# Mutating an antibody Fv against an Immunity protein 35 domain-containing protein

The target, from a Bacteroidota Immunity protein 35 domain-containing protein: MNKEELKQKLVELNIKSEFYSLDGESLPDRIVMSQNYDKWDVFYFDERGNRDGEKIFSSESVACNYVYDLLMRQKEIEKKYN

The starting Fv, each chain numbered sequentially: VH: QVQLQESGPGLVKPSETLSLTCTVSGFSLRNSEKHWVRQAPGKGLEWLGVIFYDEKTYYNTPFTSRLTISVDTSKNQFSLKLSSVTAADTAVYYCARKTLIDDWHWGQGTLVTVSS VL: EIVLTQSPDFQSVTPKEKVTITCRASQSVDDDLHWYQQKPDQSPKLLIKHASELVSGIPSRFSGSGSGTDFTLTINSLEAEDAATYYCQQDHSGTLTFGQGTKLEIK

Computed backbone of the complex, before any changes:
Amino acid sequence: MNKEELKQKLVELNIKSEFYSLDGESLPDRIVMSQNYDKWDVFYFDERGNRDGEKIFSSESVACNYVYDLLMRQKEIEKKYN
Amino acid sequence: QVQLQESGPGLVKPSETLSLTCTVSGFSLRNSEKHWVRQAPGKGLEWLGVIFYDEKTYYNTPFTSRLTISVDTSKNQFSLKLSSVTAADTAVYYCARKTLIDDWHWGQGTLVTVSS
Amino acid sequence: EIVLTQSPDFQSVTPKEKVTITCRASQSVDDDLHWYQQKPDQSPKLLIKHASELVSGIPSRFSGSGSGTDFTLTINSLEAEDAATYYCQQDHSGTLTFGQGTKLEIK
Repeated sequence: MNKEELKQKLVELNIKSEFYSLDGESLPDRIVMSQNYDKWDVFYFDERGNRDGEKIFSSESVACNYVYDLLMRQKEIEKKYN
Repeated sequence: QVQLQESGPGLVKPSETLSLTCTVSGFSLRNSEKHWVRQAPGKGLEWLGVIFYDEKTYYNTPFTSRLTISVDTSKNQFSLKLSSVTAADTAVYYCARKTLIDDWHWGQGTLVTVSS
Repeated sequence: EIVLTQSPDFQSVTPKEKVTITCRASQSVDDDLHWYQQKPDQSPKLLIKHASELVSGIPSRFSGSGSGTDFTLTINSLEAEDAATYYCQQDHSGTLTFGQGTKLEIK
């Protein structure tokens, strides 16, 4: 999927908008996806400016699917608790 | 620089309530899971419960009637209350935070002894 | 409740050897299996998440494998600083549970 498709899916699934930044803006305490030339960086940006768990992809589609999987995992984790 | 710090009484009398606070610095608690885990002396790790970013709580089955986990996001703190304690509740208590990428950050732990 | 059974409970190991620790789940946990290291008087430290994903800052001599019910933590060329107790942990359903632990000592 591309970035616009990802954004639409996250909204449809009611994923908190405060969990992600898809425009490369490094906002604290969320998953950030940032394009750097022909690469896509995905990381958790903490309040101290650290990039935790950074992954670098050569494809927008792979990066978007990875972001989707991260955020869906968080949504599914709560469902596992009874 | 990221720290979780447990605080509270190290000695609690039987039948009383064990109360601990975890103070978090360097991170916001808004988008994370906040967990309590304990370890009896010489034993393994036992998960107690979690409070989610939306403040919903989930407790390990043995503790559902005795355990309360709460959060104060304005103080960047979350807390544990365990009622009706016995000697079996003597343990090192850890607070822990899980991030949106499933990284875990742990406090140093605090020993709570339940004794007369 | 998902029970995690580690093997062995204890191992005495020579430096630079390869160490393998196993974790068996009582039911499938898919890849929701994580590995921790705990040194004496310290808090647990996450090494591997999601069965095989090395956590940032953890030495590459640590690796994890497996899915479903059978999982392995491998330390390739043991260092003296790796003497610790190792725990597997699952968060697949209901209640988070830990294995009973595997204590590694240096010969």

All structures and outcomes here are computed rather than measured, and real binding may differ.

1. What happens to binding when heavy-chain Asp102Pro is introduced? Predicted binding falls sharply. In the parent, this CDR-H3 aspartate hydrogen-bonds to target Gln74, whereas the mutant cannot be placed reliably on the target. Proline's side chain cannot make that bond, and its ring may distort the loop. The starting design remains the parent.

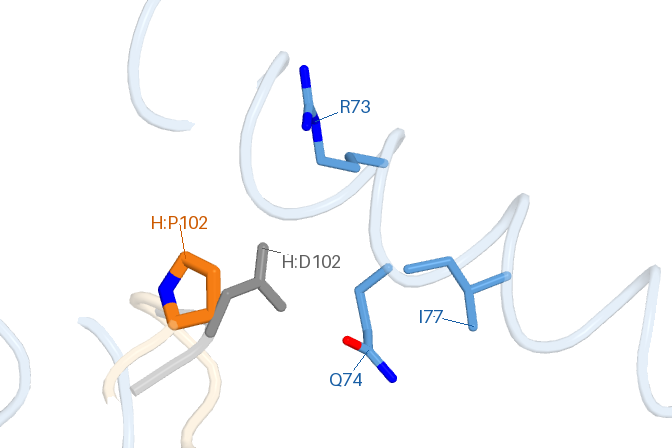
Heavy-chain Asp102Pro near target Arg73, Gln74 and Ile77, with the old side chain gray, the new one orange and target residues blue. Here and below, any dashes link polar atoms that lie close in one sampled model; the text goes by what most predictions agree on, which may be fewer bonds.

2. Which way does binding move with heavy-chain Thr99Val and Asp102Ser? Downward, in the prediction. Valine rests against target Tyr44 as threonine did, but serine bonds to target Asp52 instead of Gln74. The Fv shifts, gaining salt bridges while losing heavy-chain contacts with target Glu18, Glu78 and Tyr81. Neither mutation can be blamed alone, and both are dropped.

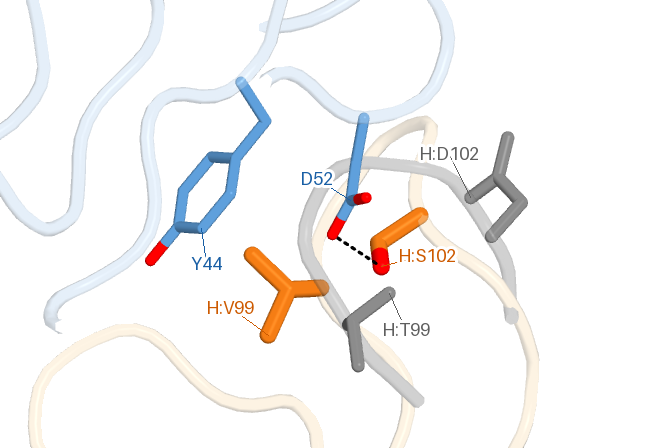
Heavy-chain Thr99Val and Asp102Ser near target Tyr44 and Asp52, with the parent laid onto the new pose.

3. Hypothetically, would light-chain Thr95Pro leave this Fv worse at binding the target, or better? Neither, as modelled. This CDR-L3 position makes no lasting target contact with either side chain, which probably explains its tolerance. The parent keeps threonine.

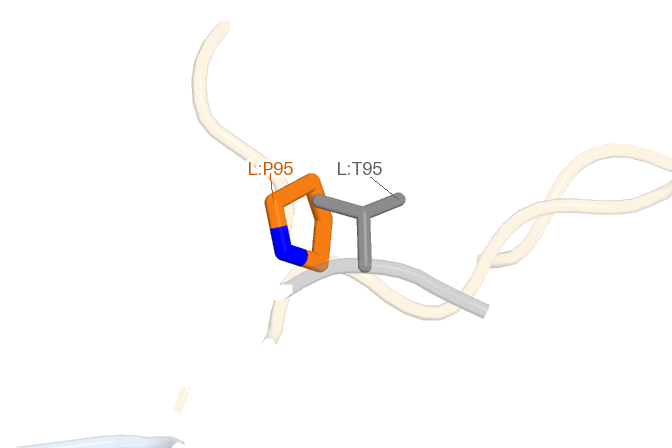
Light-chain Thr95Pro, with no target residue near enough to draw.

4. Suppose heavy-chain Asn31Gly is swapped in. Is that an upgrade? No, a predicted downgrade. The CDR-H1 asparagine hydrogen-bonds to the target backbone at Glu18 and Asp29 and lies against Phe19 and Asp29. Glycine, lacking a side chain to do that work, only grazes Asp29. The backbone bond from heavy-chain Ser28 to target Glu47 also goes. Asparagine stays.

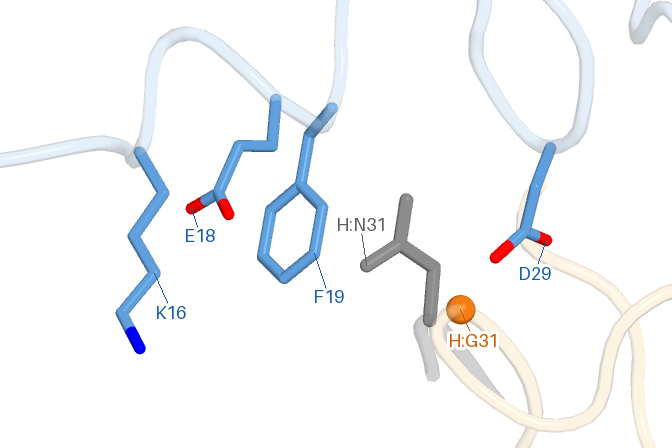
Heavy-chain Asn31Gly near target Lys16, Glu18, Phe19 and Asp29.

5. What happens with heavy-chain Gly26Tyr and Thr99Gly together? Predicted binding decreases. Position 26 in CDR-H1 trades faint contact with target Glu47 and Arg48 for a backbone hydrogen bond to Asn50. Position 99 leaves target Tyr44 and merely brushes Asp52, and the pose moves. Lost packing and a looser CDR-H3 could be responsible, but the effects of the two mutations cannot be separated. Neither is kept.

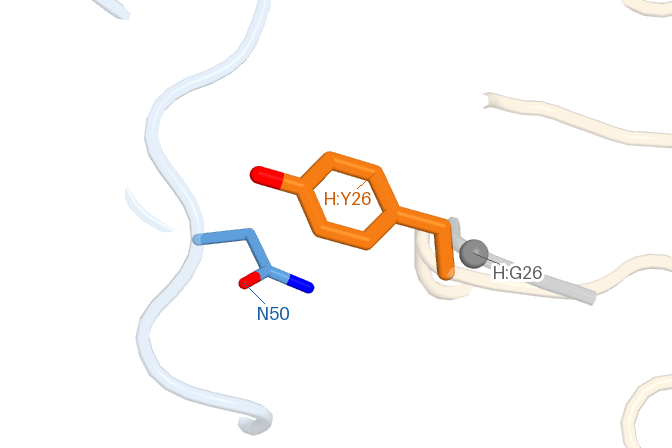
Heavy-chain Gly26Tyr near target Asn50, with the parent laid onto the new pose.

6. Where does binding go with heavy-chain Arg97Leu and light-chain His50Glu? Steeply downward, by prediction. In the parent, the CDR-H3 arginine forms a salt bridge with target Asp29 and a hydrogen bond to Tyr44, while the CDR-L2 histidine leans on target Arg73. Glutamate might seem a natural partner for Arg73, but no dependable arrangement of the complex emerges. The pair is discarded.

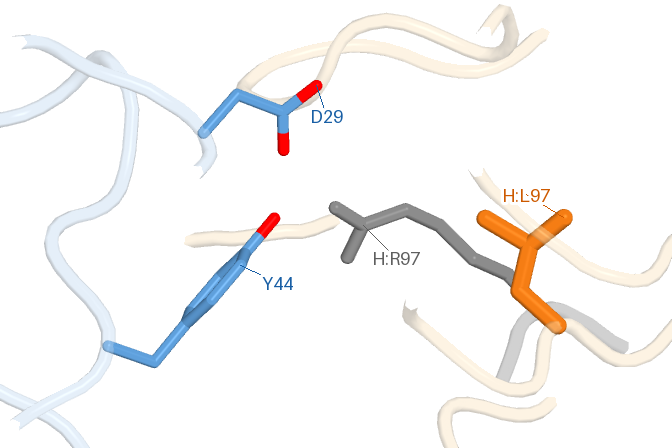
Heavy-chain Arg97Leu near target Asp29 and Tyr44, with the mutant laid onto the parent's pose.

7. Would the Fv bind worse or better with heavy-chain Arg97Leu alone? Worse, as modelled. Leucine can replace neither arginine's charge at target Asp29 nor its bond to Tyr44, and it finds no stable contact. The decline is smaller than in mutant 6, suggesting that light-chain His50Glu adds harm there. Arginine stays.

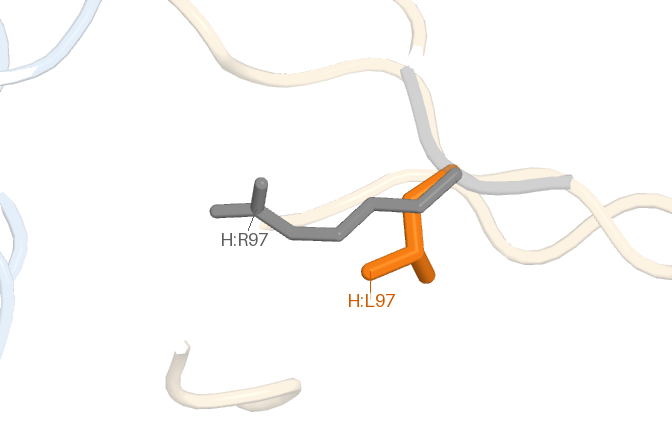
Heavy-chain Arg97Leu, with the parent laid onto the new pose and no target residue near enough to draw.

8. Would heavy-chain Lys98Ala with light-chain His92Tyr be an upgrade? No, a large predicted downgrade, with no trustworthy placement of the Fv. In the parent, the CDR-H3 lysine only skims target Gln74 and Ile77, and the CDR-L3 histidine hardly reaches Lys80. Such faint contacts do not explain the result, though a change in loop shape might. The parent is unchanged.

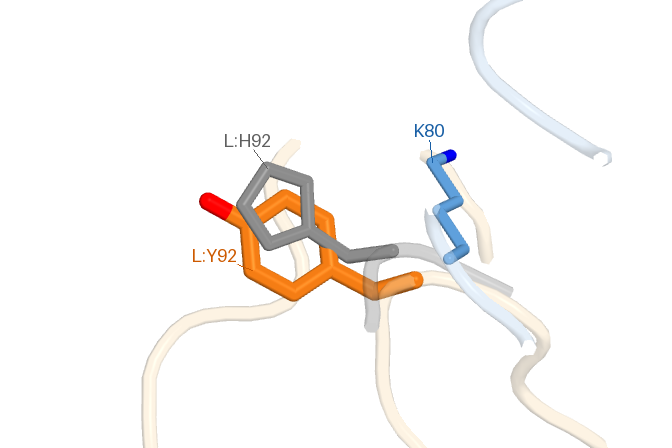
Light-chain His92Tyr near target Lys80.

9. What happens when heavy-chain Glu33Ile is introduced? Predicted binding increases. The CDR-H1 glutamate scarcely meets target Gln74, Ile77 and Tyr81, while isoleucine settles against Ile77. A nonpolar side chain probably suits this hydrophobic patch of helix better than a charge does. Target Arg73 loses its salt bridges with light-chain Asp31 and Asp32 but gains a hydrogen bond with light-chain His50. This mutant becomes the parent.

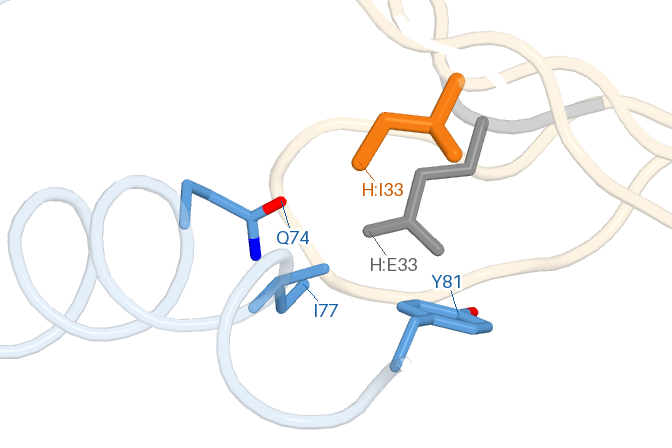
Heavy-chain Glu33Ile near target Gln74, Ile77 and Tyr81.

10. Which way does binding move with heavy-chain Asp103Thr and light-chain His92Tyr? Upward, in the prediction. The CDR-H3 aspartate sits near target Asp52, another negative charge, and threonine replaces that pairing with a hydrogen bond. The light-chain tyrosine, like histidine, only grazes target Lys80. Relief of repulsion is the likelier explanation, although neither mutation is tested alone. Both pass into the new parent.

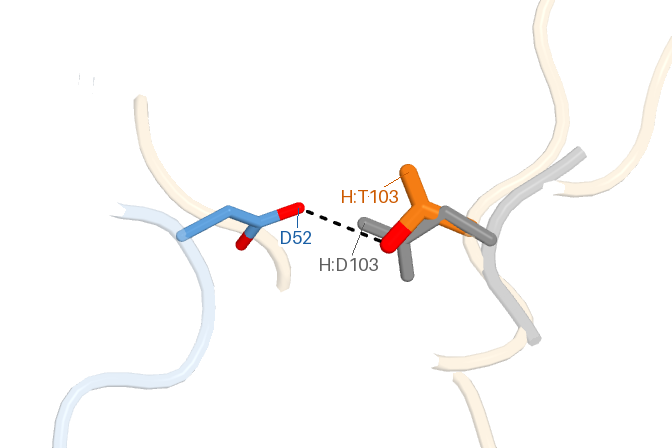
Heavy-chain Asp103Thr near target Asp52.

11. With light-chain Ser93Thr, would the Fv be a worse binder or a better one? Neither, by prediction. Both side chains lie at the fringe of target Lys80, where an extra methyl group apparently adds little. The mutation is not kept.

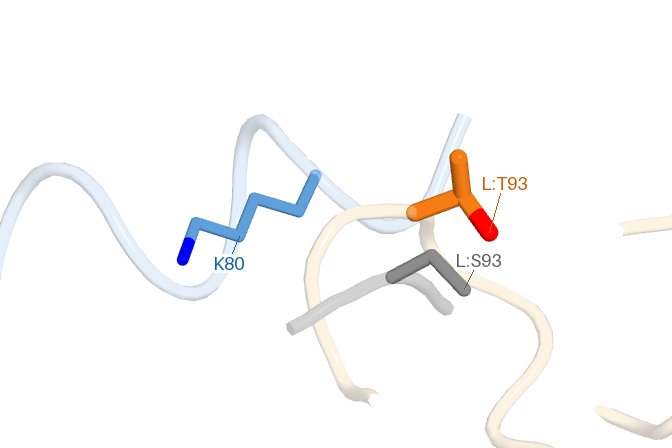
Light-chain Ser93Thr near target Lys80.

12. Suppose heavy-chain Tyr53Pro is swapped in. Is that an upgrade? No, a modelled downgrade. In the current parent, this CDR-H2 tyrosine lies against target Phe19 and hydrogen-bonds to Gln74. Proline makes only glancing contact with target Lys16, and hydrogen bonds to Asp29 and Arg73 disappear elsewhere. The site seems to need tyrosine's reach and hydroxyl group, and tyrosine stays.

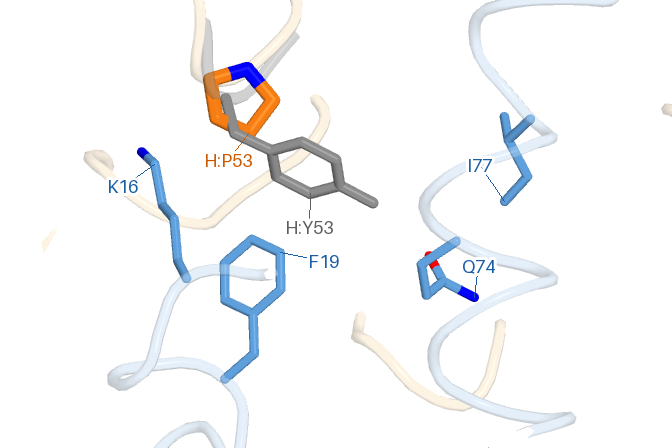
Heavy-chain Tyr53Pro near target Lys16, Phe19, Gln74 and Ile77.

13. What does light-chain Asp32Tyr do to binding? Predicted binding stays about level. This CDR-L1 position gives up a salt bridge with target Lys80 for packing against Arg73 and Ile77. Heavy-chain contacts rearrange too, with Lys98 replacing Tyr53 in bonding to target Gln74. Gains and losses plausibly cancel, and the parent keeps aspartate.

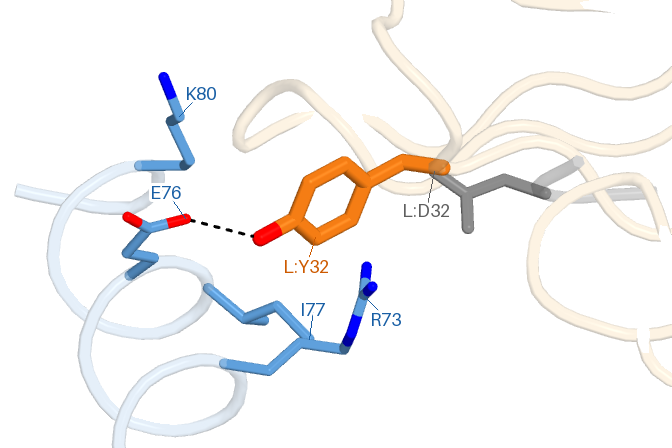
Light-chain Asp32Tyr near target Arg73, Glu76, Ile77 and Lys80.

14. In which direction does heavy-chain Phe27Arg move binding? Far downward, as computed. The CDR-H1 phenylalanine only brushes target Asp29 and Glu47 in this parent, and arginine just reaches Arg48. The pose changes, breaking the bonds from heavy-chain Ser28 to target Asp29 and from heavy-chain Tyr58 to target Glu78. The ring's own contacts explain little, so it may instead support its loop. Phenylalanine stays.

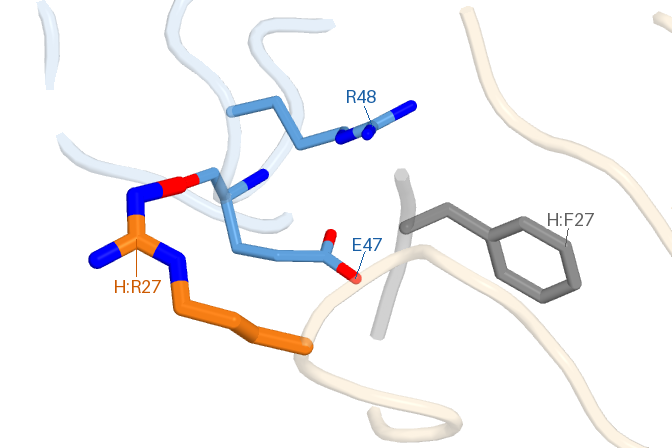
Heavy-chain Phe27Arg near target Glu47 and Arg48, with the parent laid onto the new pose.

15. Would light-chain Ser52Thr with Ser93Thr be an upgrade? No, the prediction is more of a wash. Position 52 in CDR-L2 has no persistent target contact before or after, and position 93 still just skims target Lys80. Neither mutation is carried forward.

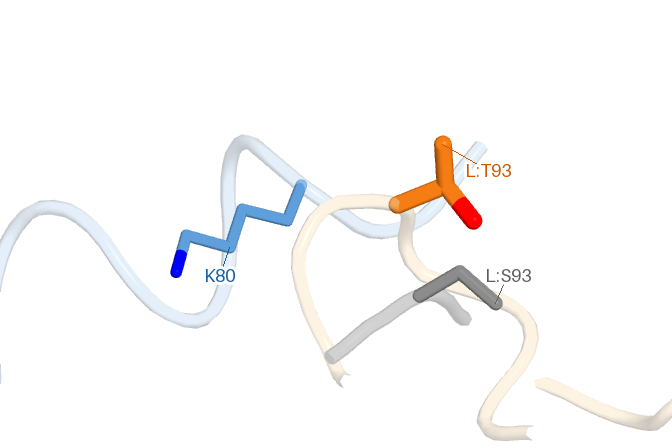
Light-chain Ser93Thr beside target Lys80.

The best design is mutant 10, carrying heavy-chain Glu33Ile and Asp103Thr and light-chain His92Tyr. It is predicted to bind far better than the starting Fv, with moderate confidence in the modelled interface.

Its sequence: VH: QVQLQESGPGLVKPSETLSLTCTVSGFSLRNSIKHWVRQAPGKGLEWLGVIFYDEKTYYNTPFTSRLTISVDTSKNQFSLKLSSVTAADTAVYYCARKTLIDTWHWGQGTLVTVSS VL: EIVLTQSPDFQSVTPKEKVTITCRASQSVDDDLHWYQQKPDQSPKLLIKHASELVSGIPSRFSGSGSGTDFTLTINSLEAEDAATYYCQQDYSGTLTFGQGTKLEIK

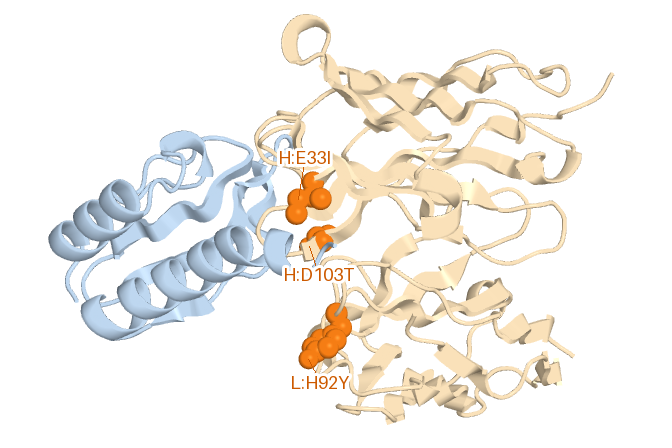
The whole final complex, with the target pale blue, the binder pale orange and side chains that differ from the start as orange spheres.

The predictions favor a binder that covers the target's Ile77 and Tyr81 with nonpolar and aromatic side chains, here heavy-chain Ile33, Trp47, Val50, Phe52 and Tyr58 and light-chain Leu96. They also favor heavy-chain Thr99, Leu100 and Ile101 packed around target Tyr44, and heavy-chain Tyr53 spanning target Phe19 and Gln74. Polar heavy-chain residues complete the fit: Asn31 for the target backbone, Arg97 for Tyr44, Asp102 for Gln74 and, apparently, an uncharged hydrogen-bonding residue at 103 for Asp52.

The predictions disfavor proline at heavy-chain 53 or 102, glycine at 31, leucine at 97 and arginine at 27. Acidic side chains at heavy-chain 33 and 103 are probably also best avoided, while the mutations tried at light-chain 32, 52, 93 and 95 make little predicted difference.